# Designing a minibinder for RimM

RimM is a bacterial ribosome maturation factor that helps assemble the small ribosomal subunit. The target here comes from Actinomycetes, and the site is mostly loops and short strands, mixing charged side chains with nonpolar patches.

Target sequence: MSTDANDSGERVVVGRIGKPHGIHGDVYVQPLTDVPEVRFSDGNVLYAGDPVNGNLQIETTKEHSGRLIAHFVGVETRNGAEELRNALLETDIDPKELPGEDGEFFDRQLQGLVATDPAGTVIGQVNDVVHLPAQDLLAVQLVDGSERLIPFVSAIVPTVDLAAGKVVIDAPPGLLEDDVEDDDESSGPQD

Starting binder, 64 residues: RPRRYDRRIKRIEFDDDIEVQPELSPDDELVLFFASYDEDGRPIFYIIRLNRDGDIRLQRFRLN

Predicted structure:
Amino acid sequence: MSTDANDSGERVVVGRIGKPHGIHGDVYVQPLTDVPEVRFSDGNVLYAGDPVNGNLQIETTKEHSGRLIAHFVGVETRNGAEELRNALLETDIDPKELPGEDGEFFDRQLQGLVATDPAGTVIGQVNDVVHLPAQDLLAVQLVDGSERLIPFVSAIVPTVDLAAGKVVIDAPPGLLEDDVEDDDESSGPQD
Amino acid sequence: RPRRYDRRIKRIEFDDDIEVQPELSPDDELVLFFASYDEDGRPIFYIIRLNRDGDIRLQRFRLN
Repeated sequence: MSTDANDSGERVVVGRIGKPHGIHGDVYVQPLTDVPEVRFSDGNVLYAGDPVNGNLQIETTKEHSGRLIAHFVGVETRNGAEELRNALLETDIDPKELPGEDGEFFDRQLQGLVATDPAGTVIGQVNDVVHLPAQDLLAVQLVDGSERLIPFVSAIVPTVDLAAGKVVIDAPPGLLEDDVEDDDESSGPQD
Repeated sequence: RPRRYDRRIKRIEFDDDIEVQPELSPDDELVLFFASYDEDGRPIFYIIRLNRDGDIRLQRFRLN
């Protein structure tokens, strides 16, 4: 869904070009992505906005003291590097692209998925992802209007079907309720 | 106005070694996720959300 600038499609900003580094065309890049190793990998082509207004191809990158440094193909001098300064770097999103290994997703791929129980009954929709240091959670708005945090683990979320636009939540008792005073008072008929 | 960028998430296995620490959510909501153990040594999990207005929401569950 690539469109002109007034008709936003599936494009994201991934960084901003900073000042030159050295005399051979390198620049600092401020990452605006959680996956800089994906977006700034060798050979990737990114669109650079004003003042560049054109594509740039990553030749190499390096990291120094937590700062990303990029060398773009054909940019070989400090003057050439200075001409890139302040440009936002963007990439088109392939909605089927996955960030890495099995079980990894981009947050945007999960936002908006229809949530069902294992029987296929619609229970809500994924609003957002909450990132904690050791555990990520889905924020799911239930059909009753409430929002629940759902641990993103196989036992509770056995299925993510991006093609069908849905996620299956196999919720233990208490997970989908705001106020559980007693395990025996879970919200409905017992199994 | 949160910026849209490539944040990633990984689905993991729940196991006995999961340690959970609290962190603020992007909307200045504190989220705590932790376990305690019952008499039989089985974990009971808690998710607590505290927003800036002091509202508290609790989810409490066991794995099957």

All structures and binding outcomes here are computed, not measured. Each trial modifies the baseline, the best design so far. Substituted residues belong to the binder, and the partners they touch belong to the target.

## The binder's N-terminal arm and sheet

Trial 1 makes R57K/N64G. Arg57 has no steady partner, and Asn64 only grazes Pro172 and Pro173. True or false: the variant and the baseline bind about equally?

Prediction: true. Neither replacement holds a steady contact, so there was probably little to lose.

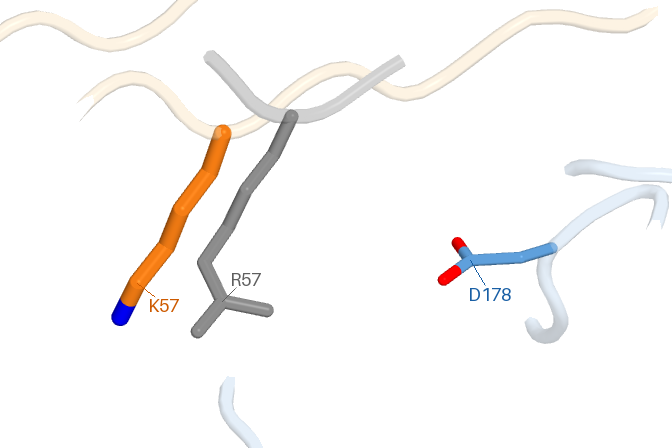
R57K near target Asp178, with the old side chain gray, the new one orange and target residues blue. Each close-up shows one of several predicted models, with close polar atoms joined by dashes; some don't hold up in repeat predictions, and the text doesn't count them.

Trial 2 makes R11V/Q59E. Arg11 lies against Phe152, Val153 and Ser154 and hydrogen-bonds to the backbone of Val157 and Pro158. Gln59 touches Arg148 and bonds to Leu149's backbone. Does the pair compromise binding?

Prediction: yes, severely. The pose shifts, Val11 lacks the bonds to Val157 and Pro158, and Glu59 has no steady partner. Both substitutions remove side-chain hydrogen-bond donors, and either could be responsible.

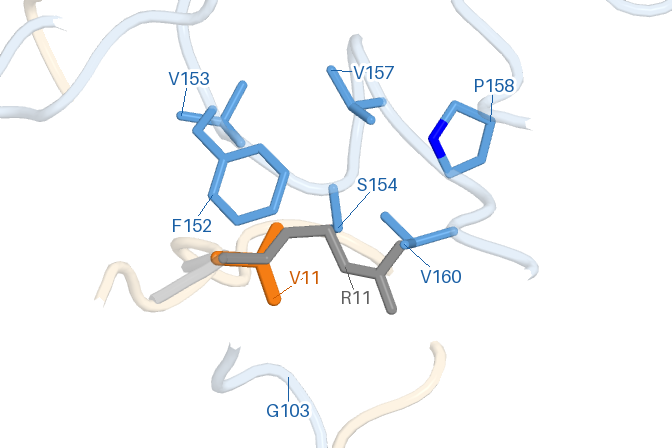
R11V with target Phe152, Val153, Ser154, Val157 and Pro158.

Trial 3 makes Y5I/I47Y. Tyr5 rests on Leu32, Thr33 and Asp34, and Ile47 on Leu149 and Pro151. What's the binding verdict?

Prediction: strongly unfavorable. The model cannot place the binder reliably. Tyrosine may crowd the nonpolar patch under position 47, but the two effects cannot be separated.

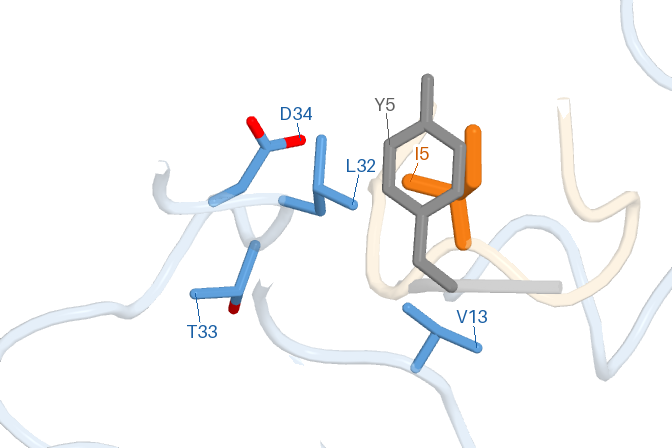
Y5I beside target Leu32, Thr33 and Asp34.

Trial 4 makes Y5I/R7L/R8L/R11D. Tyr5 and Arg11 sit as above, while Arg7 and Arg8 form salt bridges with Asp34 and Glu37. Is this likely to harm binding?

Prediction: yes, likely harmful. The pose shifts, Leu7 lands on Val153, Ile5 and Leu8 make only glancing contacts, and Asp11 has no steady partner. Removing three arginines plausibly weakens the fit to this acidic surface.

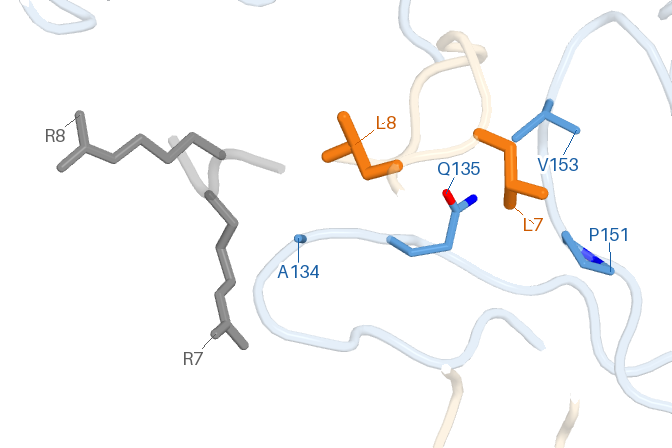
R7L and R8L near target Gln135 and Val153, with the old binder laid onto the new pose.

## The sheet around target Leu149

Trial 5 makes V31E/L58A. Val31 nestles against Leu132 and Leu149, while Leu58 brushes Asp178 and Asp179. True or false: binding stays about the same?

Prediction: false, it is far weaker. No dependable pose emerges. A charge between two leucines is a plausible cause, though L58A may contribute.

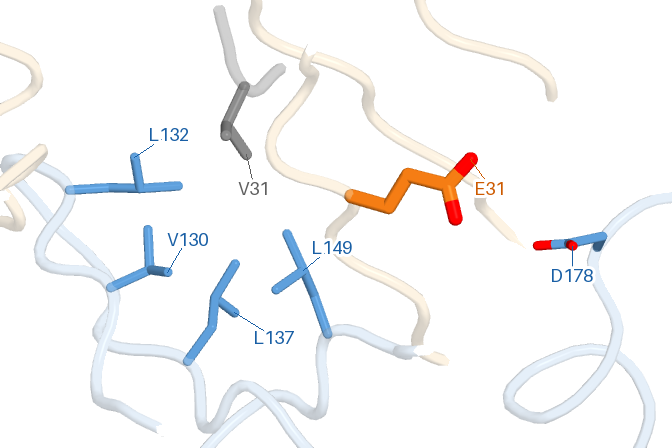
V31E near target Leu132 and Leu149, with the variant laid onto the earlier pose.

Trial 6 makes R49Y. Arg49 forms a salt bridge with Glu147, hydrogen-bonds to its backbone and leans on Leu149. Does tyrosine compromise binding?

Prediction: yes, badly. This substitution alone leaves the pose uncertain. Tyrosine cannot supply a positive charge, which suggests the pairing with Glu147 is an anchor.

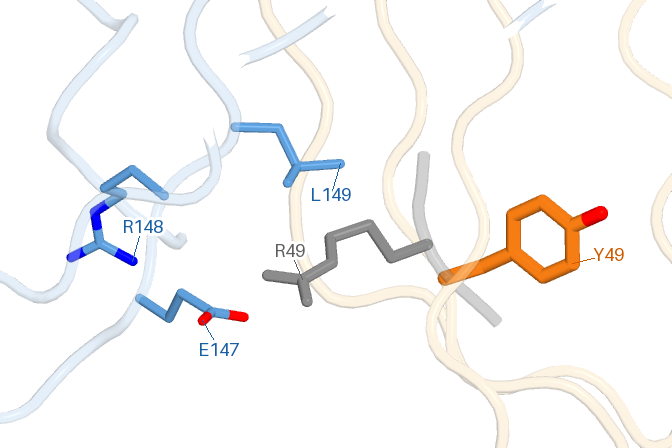
R49Y near target Glu147, Arg148 and Leu149, with the variant laid onto the earlier pose.

Trial 7 makes R62K. Arg62 sits in a loop, just skimming Pro172 and Pro173. What's the verdict?

Prediction: no real change. Lysine keeps both the charge and the faint contacts of this apparently peripheral position.

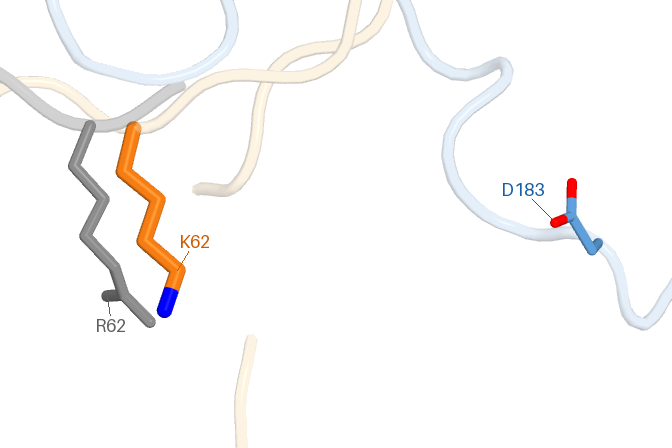
R62K near target Asp183.

## The arm along target Phe105 and the sheet's edge

Trial 8 makes R8Y. Arg8 touches Val35 and Pro99 and pairs with Glu37. Is tyrosine likely to be harmful?

Prediction: no, likely neutral. Tyr8 keeps Val35 and Pro99, adds Glu104 and Phe106, and bonds to Asp34 through its backbone. Broader packing may offset the lost salt bridge.

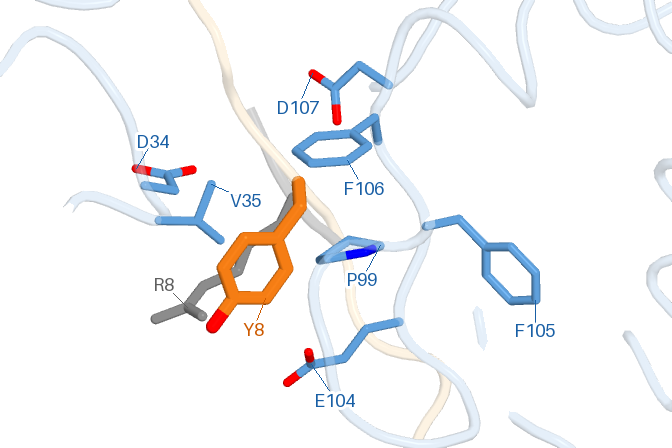
R8Y among target Asp34, Val35, Pro99, Glu104 and Phe106.

Trial 9 makes R7Y/I9L/R60L/F61L. Arg7 pairs with Asp34, and Ile9 contacts Phe105, Leu110, Val129, Asp136 and Phe152. Arg60 grazes the loop around Gly174, while Phe61 covers Pro151, Pro172, Gly174 and Leu175. True or false: binding is about equal?

Prediction: false, it is much worse. The binder finds no trustworthy placement. Losing Arg7's charge or Phe61's ring could matter, but no single substitution can be blamed.

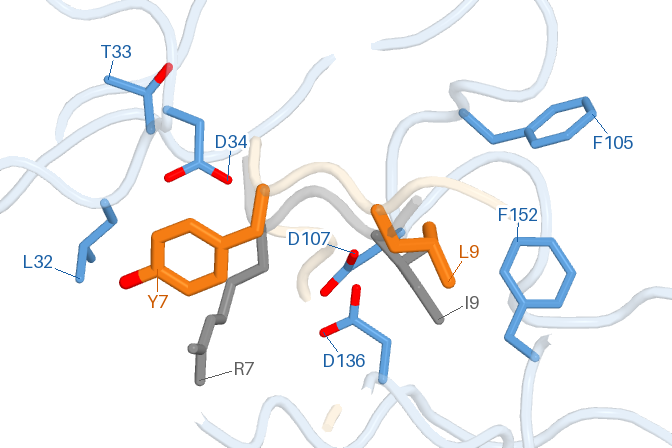
I9L and R7Y with target Asp34, Phe105, Asp107 and Phe152.

Trial 10 makes K10R. Lys10 lies against Glu104. Does arginine compromise binding?

Prediction: no, it matches the baseline. Arg10 keeps that contact, so either long, basic side chain seems to fit.

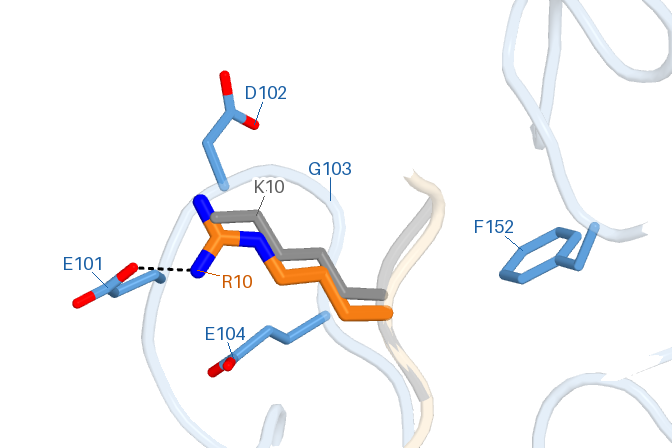
K10R near target Glu101, Asp102 and Glu104.

Trial 11 makes D6E. Asp6 forms salt bridges with Arg39 and Arg108, hydrogen-bonds to Thr33 and Asp34, and touches Val35 and Phe106. What's the verdict?

Prediction: favorable, with stronger binding. Glu6 retains both salt bridges and adds packing against Val12 and a backbone bond with Leu32. Its extra methylene probably lets the acid reach the arginines while the backbone settles more comfortably. D6E enters the baseline.

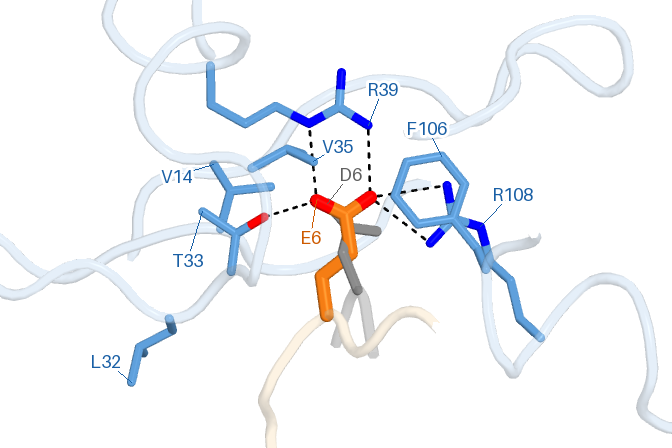
D6E with target Leu32, Thr33, Arg39, Phe106 and Arg108.

Trial 12 makes E6P/R57Q. Glu6 holds the network just described, while Arg57 brushes Glu147. Is the pair likely to be harmful?

Prediction: yes, binding weakens. Pro6 touches only Phe106. Gln57 bonds to Glu147's backbone, and binder Arg49 loses its own bond there. Proline has neither a charge nor a backbone NH, making it the likelier cause.

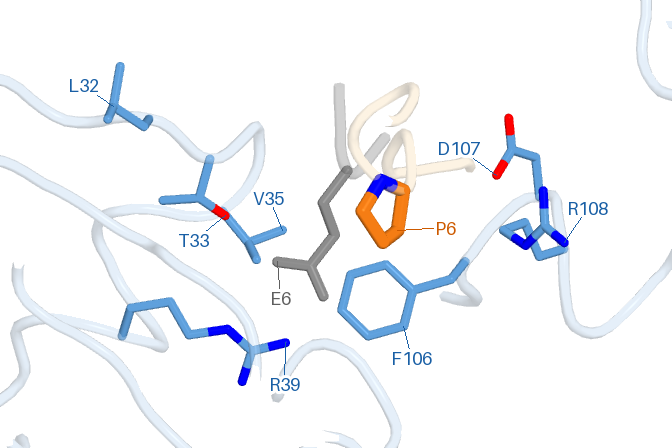
E6P near target Arg39, Phe106 and Arg108.

Trial 13 makes R8K. In the current baseline, Arg8 pairs with Glu104 and touches Asp34, Val35 and Pro99. True or false: lysine binds about equally?

Prediction: true. Lys8 preserves the salt bridge and the backbone bond to Asp34. Together with the tyrosine result, this suggests a tolerant position.

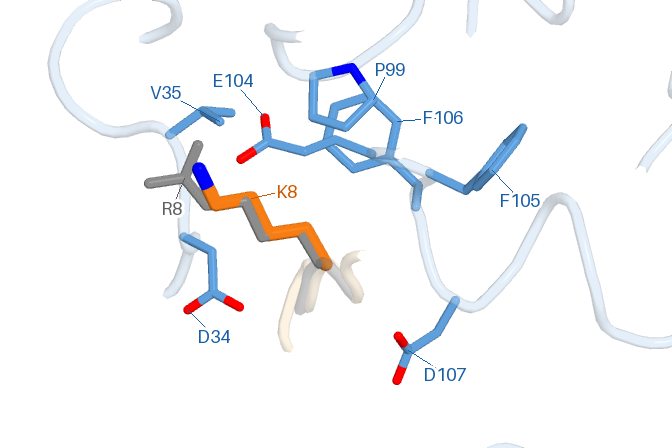
R8K with target Asp34, Pro99 and Glu104.

Trial 14 makes D38S/L58I. Asp38 has no steady partner, and Leu58 lightly meets Asp178, Asp179 and Val180. Does the pair compromise binding?

Prediction: no, it stays level. Ser38 remains unengaged. Ile58 gains packing and a backbone bond with Asp179, to no evident benefit.

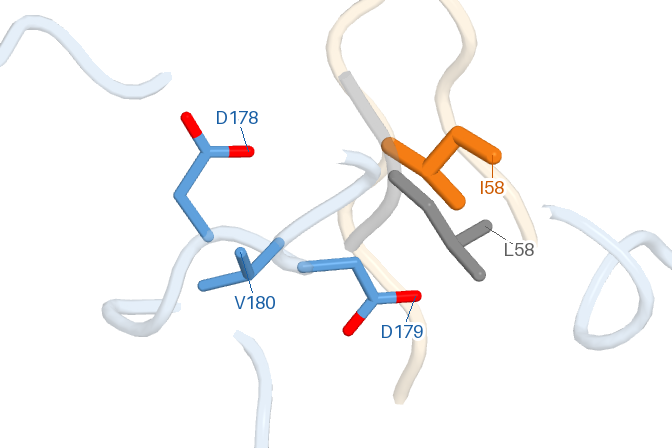
L58I beside target Asp178, Asp179 and Val180.

## From the arm to the target's Leu132 loop

Trial 15 makes Y5R/I9A/I12T/E23T. Tyr5 hydrogen-bonds to Thr33 and Asp34, and Ile9 reaches toward Leu110 and Val129. Ile12 touches Val153, and Glu23 rests on Leu132 and Pro133. What's the verdict?

Prediction: favorable. Arg5 forms a salt bridge with Asp34 and bonds to the backbone of Pro31 and Thr33. Ala9 and Thr12 shed packing but keep their backbone bonds, to Phe105 and to Phe152 and Ser154 respectively. Thr23 stays on Leu132. The new charge pair may help, although the credit belongs to the set. All four are carried forward.

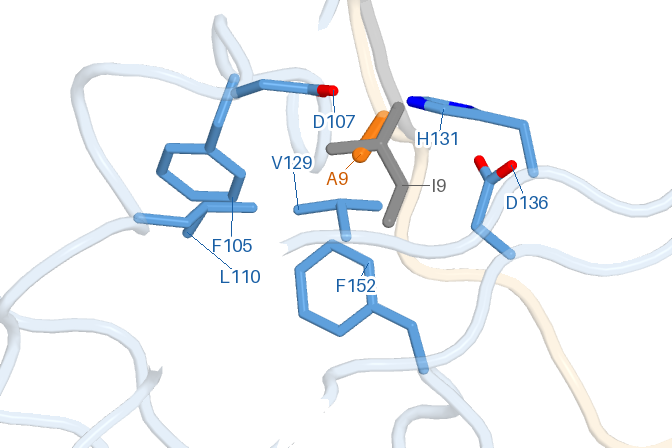
I9A with target Phe105, Leu110, Val129, Asp136 and Phe152.

Trial 16 makes R5M/Q59Y. Arg5 holds those polar contacts, and Gln59 bonds to Leu149's backbone. Is this likely to be harmful?

Prediction: yes, very. Met5 retains only Leu32, and Tyr59 only Arg148. Both lose their hydrogen bonds and the Asp34 salt bridge from position 5 disappears, so either change could explain the drop.

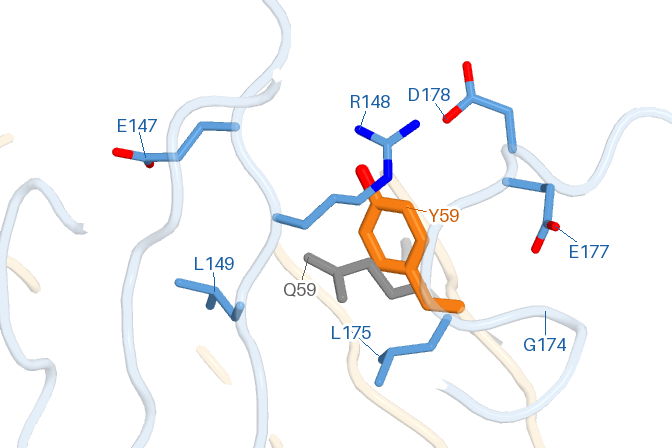
Q59Y near target Glu147, Arg148 and Leu149.

Trial 17 makes E6R. Glu6 bridges Arg39 and Arg108. True or false: reversing its charge leaves binding about equal?

Prediction: false, binding is weaker. Arg6 sits close to the like-charged Arg108, and binder Arg5 loses its salt bridge too. Repulsion probably unsettles this stretch of the arm.

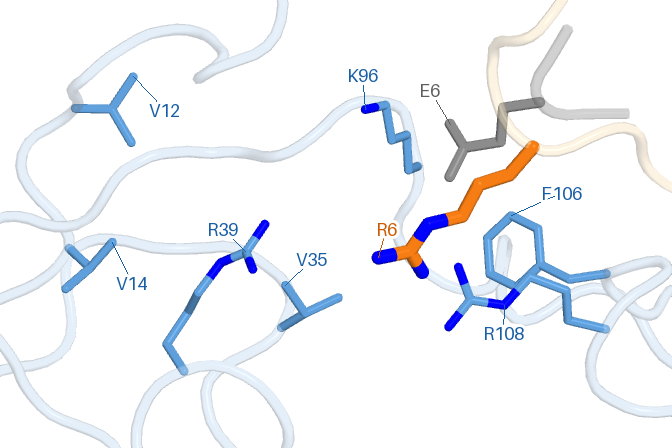
E6R near target Arg39, Phe106 and Arg108.

Trial 18 makes P22I/F33L. Pro22 has no steady partner, while Phe33 contacts Leu132, Gln135, Leu137 and Pro151. Does the pair compromise binding?

Prediction: no, it improves it. Ile22 only brushes Leu132 and Pro133, and Leu33 keeps Leu132 and Gln135. Binder Gln21, however, now lies against that loop and bonds to Ala134's backbone. Removing the proline or shrinking the ring may let its strand settle closer. Both substitutions are kept.

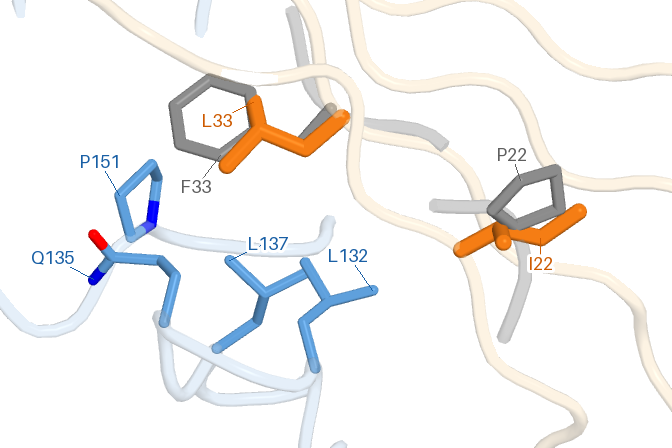
F33L and P22I with target Leu132, Gln135, Leu137 and Pro151.

## What RimM wants from a binder

The best design combines Y5R/D6E/I9A/I12T/P22I/E23T/F33L. It has a confidently modelled interface and is predicted to bind far better than the start.

Final sequence: RPRRRERRAKRTEFDDDIEVQITLSPDDELVLLFASYDEDGRPIFYIIRLNRDGDIRLQRFRLN

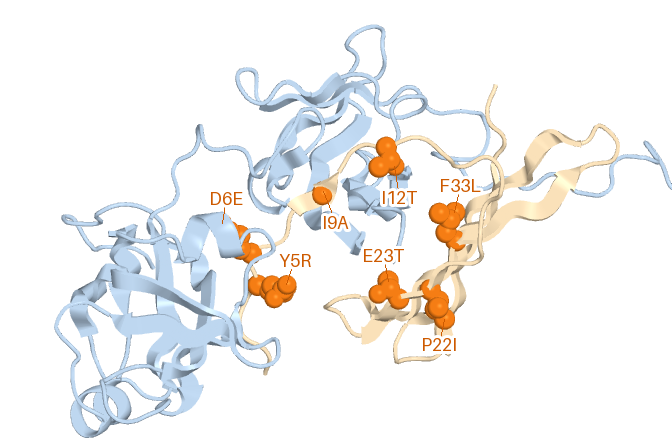
The final complex, with the target pale blue, the binder pale orange and side chains that differ from the start as orange spheres.

The predictions favor two charged anchors, each supported by single substitutions: an acid at binder position 6, preferably glutamate, for target Arg39 and Arg108, and arginine at 49 for target Glu147.

Combined substitutions give less direct support for arginines at binder positions 5 and 7 facing target Asp34, and for Arg11 and Gln59 donating hydrogen bonds to the target's backbone. They also favor keeping binder Val31, Ile47 and Phe61 nonpolar and well fitted over target Leu149 and Pro151.

More bulk is not always needed. The best design has smaller side chains at binder positions 9, 12 and 33, with 9 and 12 holding on through their backbones. Positions 8, 10, 57 and 62 tolerate swaps between arginine and lysine.

The predictions argue against a positive charge at binder position 6 and tyrosine at 49. More tentatively, they disfavor proline at 6, an acid at 31, and removing the donors at 11 and 59.